User: How does this 86-residue minibinder sit on its target, Immunity protein 50 from Gammaproteobacteria?

Starting design: SKGEREKEKKITAKFYKRVLKKLKKLLKKAEKKHAENPTKETKKAVKNLKINIRYIKLMQPQLKANKDLKMSPLTKKYFQKVLKSN

Target: MSHWFELLVNSQAIKSIYGDETPSLKGVDVHSLLLHRDGPKLSIKLNLNEYPSLPPKKWNVQKFNTVQIVLSFLDLKSVKISGWVDTIYSVDININIENGLVILNIDDKDLKLTAEASFLDLEAITAYSKI

The two are predicted to dock like this:
């Protein structure tokens, strides 16, 4: 699977920003994980490594250089997590489909996270200036 | 308040019902187009509509019942556009 956009309930927002140039989920900067019983839901807030080549005008005016997204895994069937004991996470996020389920896998030195869910949703996409 | 919350639940339920009905119509059209012209693009259109329908069917009870679980603004905007499409 080469384009995680295709797994989203709605890919229009991210495609409108990145076009057909899907940003990689390898080596991305993970800032937070949220488990919420309603859904049940796992949300991952992360900074992408790639800024869009044709960004929205509002982003250019504000001279942003960093894109942050929140990916939500909805209707969780399972979640396993170990680690999460450090304050910096540059990790590879692998997302696949198996038997109609969205499968999340992160296998990093300081974070091991697996999850199975019915849906992948782009909950938010924002930009800001990182020094 | 109770009254405002019940009104929001009715509006939300009506929105999901309308979205689901529209998605089923669009799926029938997309399946016909794919049968007549099986391409990677027509296959993706069918697949995307099936994901959307499954999402509305499975998540609707939770979204109606739960004050902390809301459809993301991006996905709500997308479905609003779906309602306006031909």

Reply: The binder's second helix lays I51, Y55, L58 and M59 across target V9 and F119. The following loop meets target D38 and G39, and the third helix sets binder L74 against target A13, L122 and A124. All structures and outcomes here come from computation rather than experiment.

User: Taking that as the working design, what's the likely effect of Y to V at position 55?

Reply: Likely a large loss in binding. Valine still touches target V9 and F119, but the binder shifts, and its I51 and R54 lose contacts with target V9 and S118, respectively. A small branched residue probably cannot fill the ring's space.

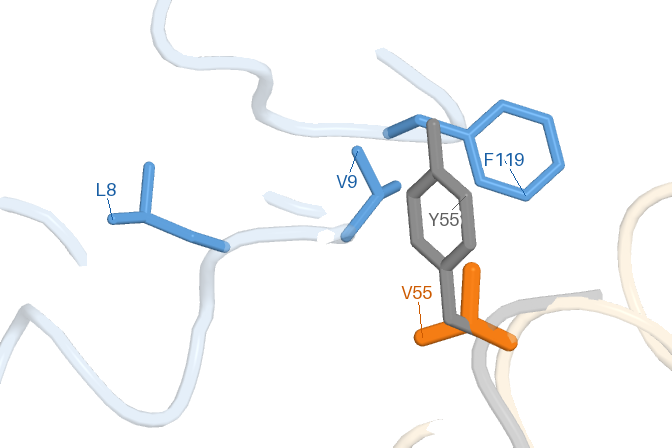
Y to V at position 55 (old side chain gray, new orange), with target L8, V9 and F119 in blue. Each close-up shows one of several predicted models, with close polar atoms joined by dashes; the description keeps to bonds found in a majority of the models.

User: Is N to L at position 48, with Y to I at position 55, bad news for binding?

Reply: Yes, it is predicted to be very bad news. Binder N48, in the second helix, only grazes target L8 and V9, whereas Y55 rests on V9 and F119. The mutant cannot be placed reliably, and losing the ring is a plausible cause.

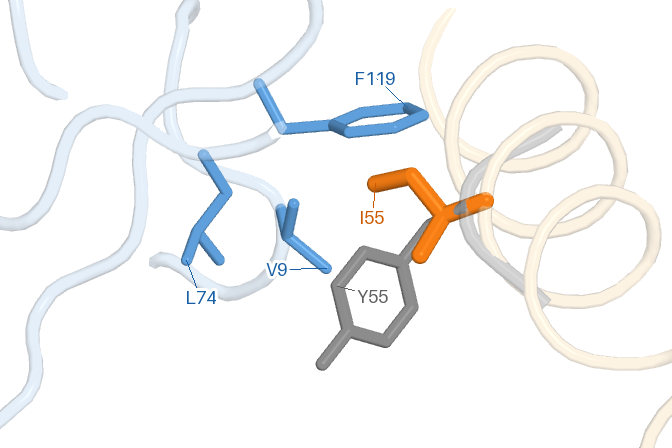
Y to I at position 55, overlaid on the earlier pose, with target V9, L74 and F119.

User: Which direction does affinity move with K to R at position 33 and K to Q at position 81?

Reply: Nowhere much; predicted affinity stays put. Position 33, in the first helix, makes no lasting target contact either way. In the third helix, Q81 hydrogen-bonds to target Q12, which lysine only brushes, but the pair brings no evident benefit and is not kept.

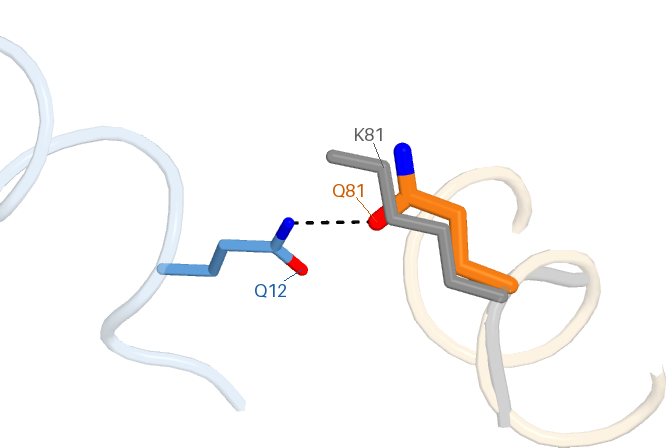
K to Q at position 81, with target Q12.

User: Up, down, or flat: binding after Y to I at position 55 and L to H at position 69?

Reply: Far down, by prediction. The mutant gives up both the ring and the loop leucine lying against target D38 and G39. No dependable pose emerges, so the blame cannot be divided.

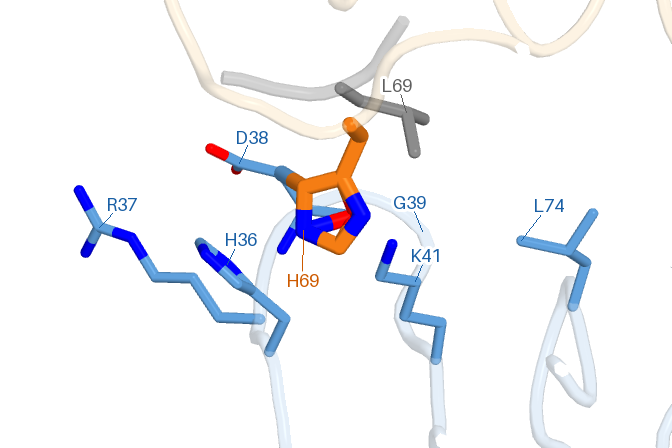
L to H at position 69, with target residues including D38, G39 and L74.

User: What's the likely effect of L to P at position 58?

Reply: Likely a large loss in binding. Binder L58 leans on target F119, and the mutant has no convincing placement. Proline lacks a backbone amide hydrogen and probably distorts the second helix.

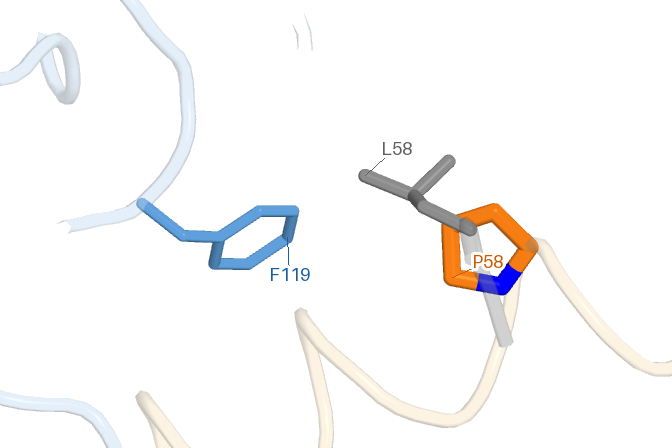
L to P at position 58, with target F119.

User: Is M to P at position 59 bad news for binding?

Reply: Yes, the prediction is bad news. The position loses its contact with target F119, although binder L58 gains one with target D75. Lost packing and helix strain may both contribute.

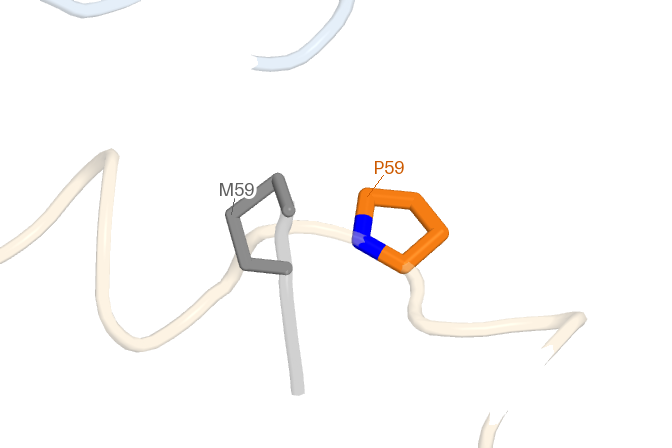
M to P at position 59, with the old binder overlaid on the new pose.

User: Which way does affinity move with Y to E at position 55 and L to Y at position 69?

Reply: Steeply downward, as modelled. The mutant's placement is uncertain. Glutamate would bring charge to the hydrophobic target V9 and F119, while tyrosine might crowd the binder's loop against target D38 and G39.

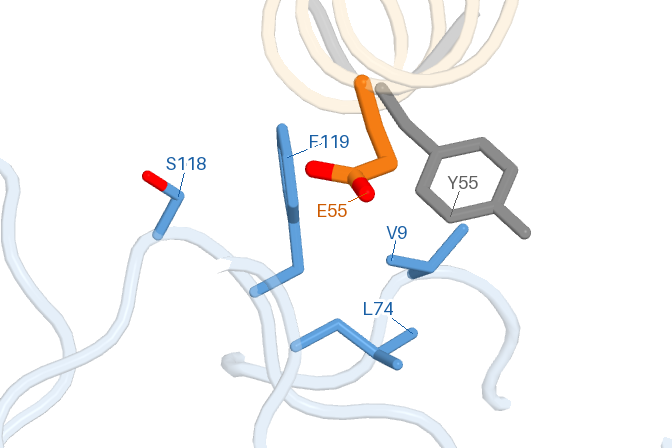
Y to E at position 55, overlaid on the earlier pose, with target V9, L74, S118 and F119.

User: Up, down, or flat: binding after Y to I at position 55 alone?

Reply: Far down, in the prediction. Isoleucine keeps target V9 but loses F119. The binder shifts, breaking its K44 salt bridge to target E6, and new contacts from its M71 to target V9 and L74 do not compensate. As with valine, hydrophobicity alone seems insufficient.

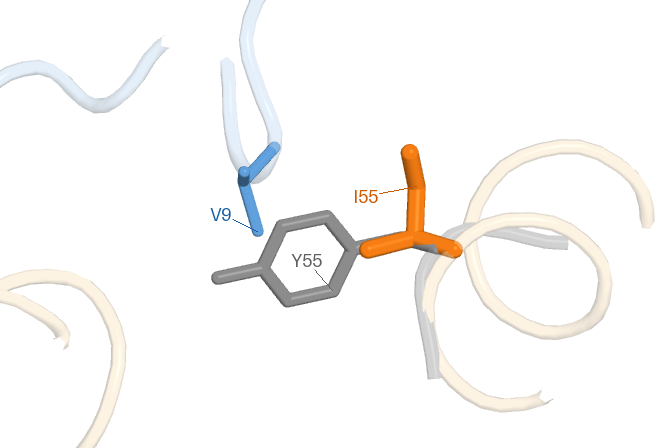
Y to I at position 55, with the old binder overlaid on the new pose beside target V9.

User: What's the likely effect of Y to L at position 55 and Y to T at position 78?

Reply: Likely a large loss in binding. One lost ring covers target V9 and F119, and the other, in the third helix, covers target N10 and Q12. The mutant finds no reliable pose, and either substitution could be responsible.

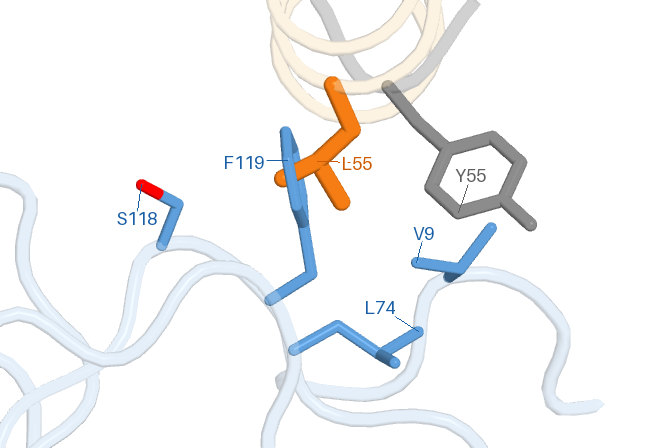
Y to L at position 55, overlaid on the earlier pose, with target V9, L74, S118 and F119.

User: Is K to H at position 44, with N to L at position 52, bad news?

Reply: Yes, very bad news for predicted binding. In the second helix, the shorter, mostly neutral histidine loses the salt bridge to target E6. Leucine touches target V9 but cannot reproduce asparagine's hydrogen bond to its backbone. Either polar loss may matter.

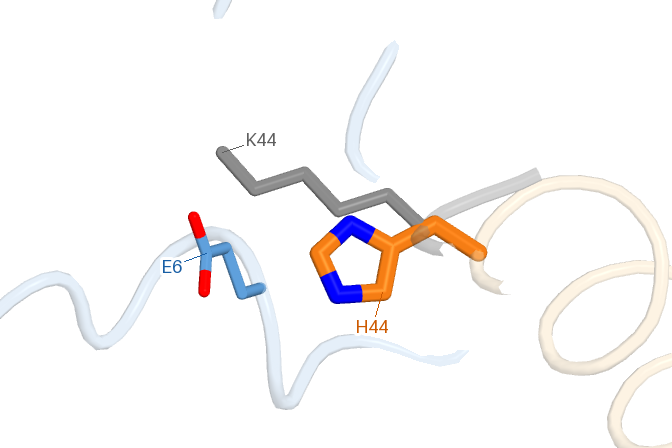
K to H at position 44, with target E6.

User: Which direction does affinity move with S to P at position 72 and T to S at position 75?

Reply: Sharply downward, by computation. Binder S72 in the loop and T75 in the third helix both hydrogen-bond to target D121. Proline removes a hydroxyl and restricts the backbone, but without a trustworthy mutant pose, that explanation is tentative.

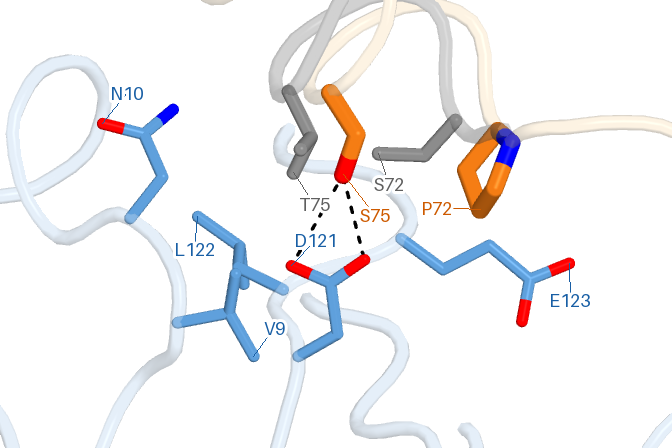
S to P at position 72 and T to S at position 75, with target residues including N10, D121 and E123.

User: Up, down, or flat: binding after T to D at position 75?

Reply: Up, as predicted, and this mutant replaces the start as the working design. Aspartate trades the hydrogen bond to target D121 for one to target N10, despite lying near D121's like charge. Binder Y55 and L58 gain target L74 and D75, respectively, while binder R54 loses target S118 and binder M59 leaves target F119. The new bond and repacking may outweigh the costs.

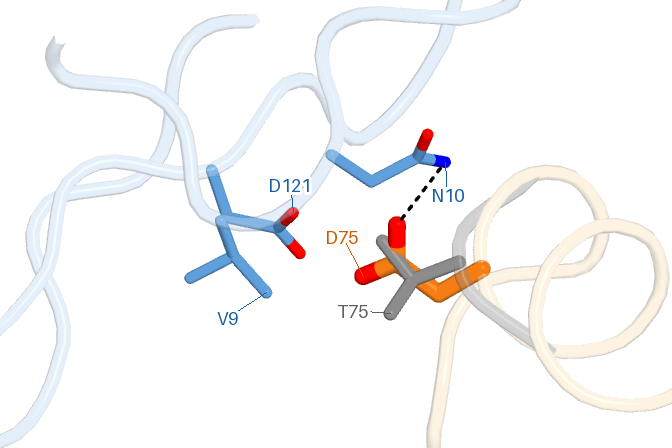
T to D at position 75, with target V9, N10 and D121.

User: What's the likely effect of L to E at position 69 and L to Q at position 74?

Reply: Likely a large loss in binding. Binder L69 rests against target D38 and G39, and binder L74 against target A13, L122 and A124. The mutant has no settled placement. Glutamate may repel D38, and polar glutamine probably suits the hydrophobic patch poorly.

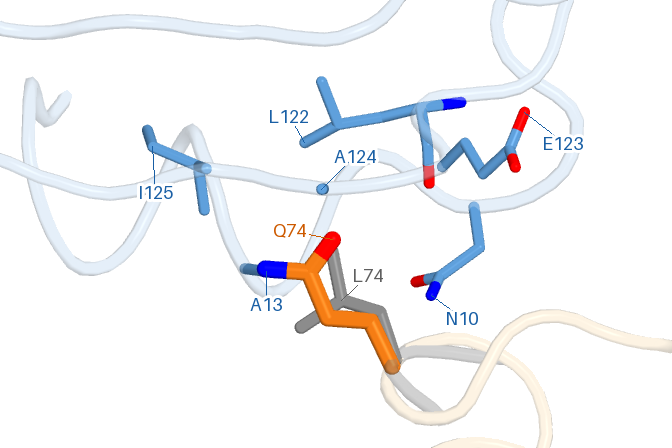
L to Q at position 74, overlaid on the earlier pose, with target residues including A13, L122 and A124.

User: Is P to S at position 73, with D to T at position 75, bad news?

Reply: Yes, binding is expected to weaken. Position 73 has no lasting target contact either way. Threonine swaps target N10 back for D121, and binder N52 and S72 regain hydrogen bonds. Undoing the earlier gain probably contributes, though the serine's effect is not separated.

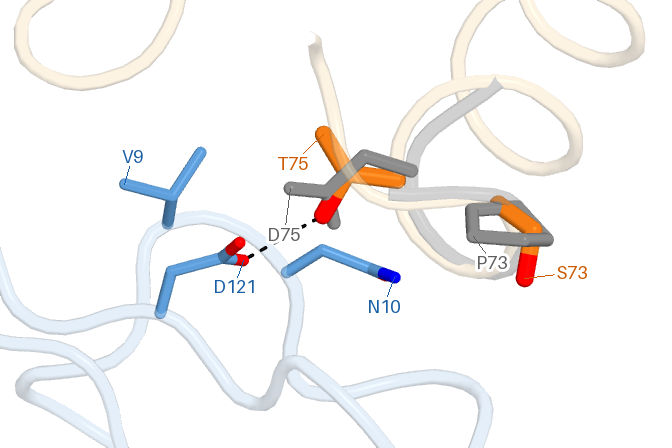
D to T at position 75 and P to S at position 73, with target V9, N10 and D121.

User: Which way does affinity move with L to F at position 58 and K to Q at position 81?

Reply: Upward, as modelled, and both substitutions join the working design. Phenylalanine keeps target D75 and F119 and also reaches target G39 and L74, while binder Q81 hydrogen-bonds to target Q12. Binder R54 regains its bond to target S118, and binder Q62 loses its bond to target G39. The broader ring is a plausible cause, since the earlier pair containing Q81 changes little, but neither substitution is tested alone.

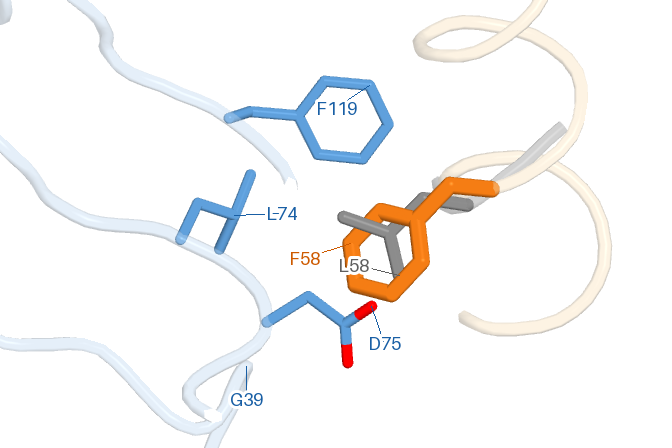
L to F at position 58, with target G39, L74, D75 and F119.

User: Up, down, or flat: binding after D to K at position 68?

Reply: About flat, by prediction, so it is not kept. Lysine in this loop removes a like charge near target D38 but loses the backbone hydrogen bond to it. The effects may cancel.

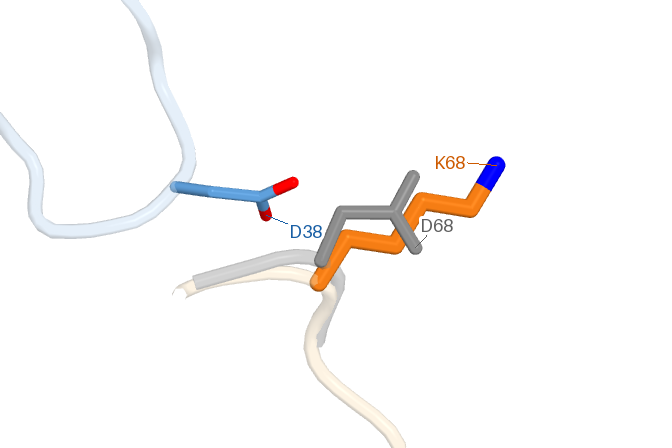
D to K at position 68, with target D38.

User: Which design comes out best?

Reply: The one carrying T to D at position 75, L to F at position 58 and K to Q at position 81. It is predicted to bind far better than the start, with a confidently modelled interface.

Final design: SKGEREKEKKITAKFYKRVLKKLKKLLKKAEKKHAENPTKETKKAVKNLKINIRYIKFMQPQLKANKDLKMSPLDKKYFQQVLKSN

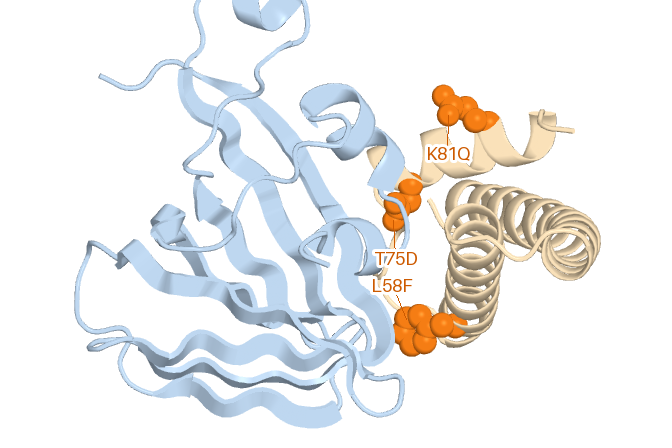
The final complex, with the target pale blue, the binder pale orange and side chains differing from the start as orange spheres.

User: What does this target want from a binder?

Reply: The predictions favor aromatic rings at binder positions 55 and 58, covering the patch around target V9, L74 and F119. In the third helix, they favor leucine at 74 against target A13, L122 and A124, aspartate at 75 bonding to target N10, and tyrosine at 78 over target N10 and Q12, with glutamine acceptable at 81. They also support keeping binder K44 opposite target E6, along with binder N52, L69 and S72, though the evidence for these, and for positions 74 and 78, comes only from paired substitutions.

They disfavor small branched residues at 55 and proline in the second helix, and, less certainly, charged or polar replacements for the hydrophobic contacts.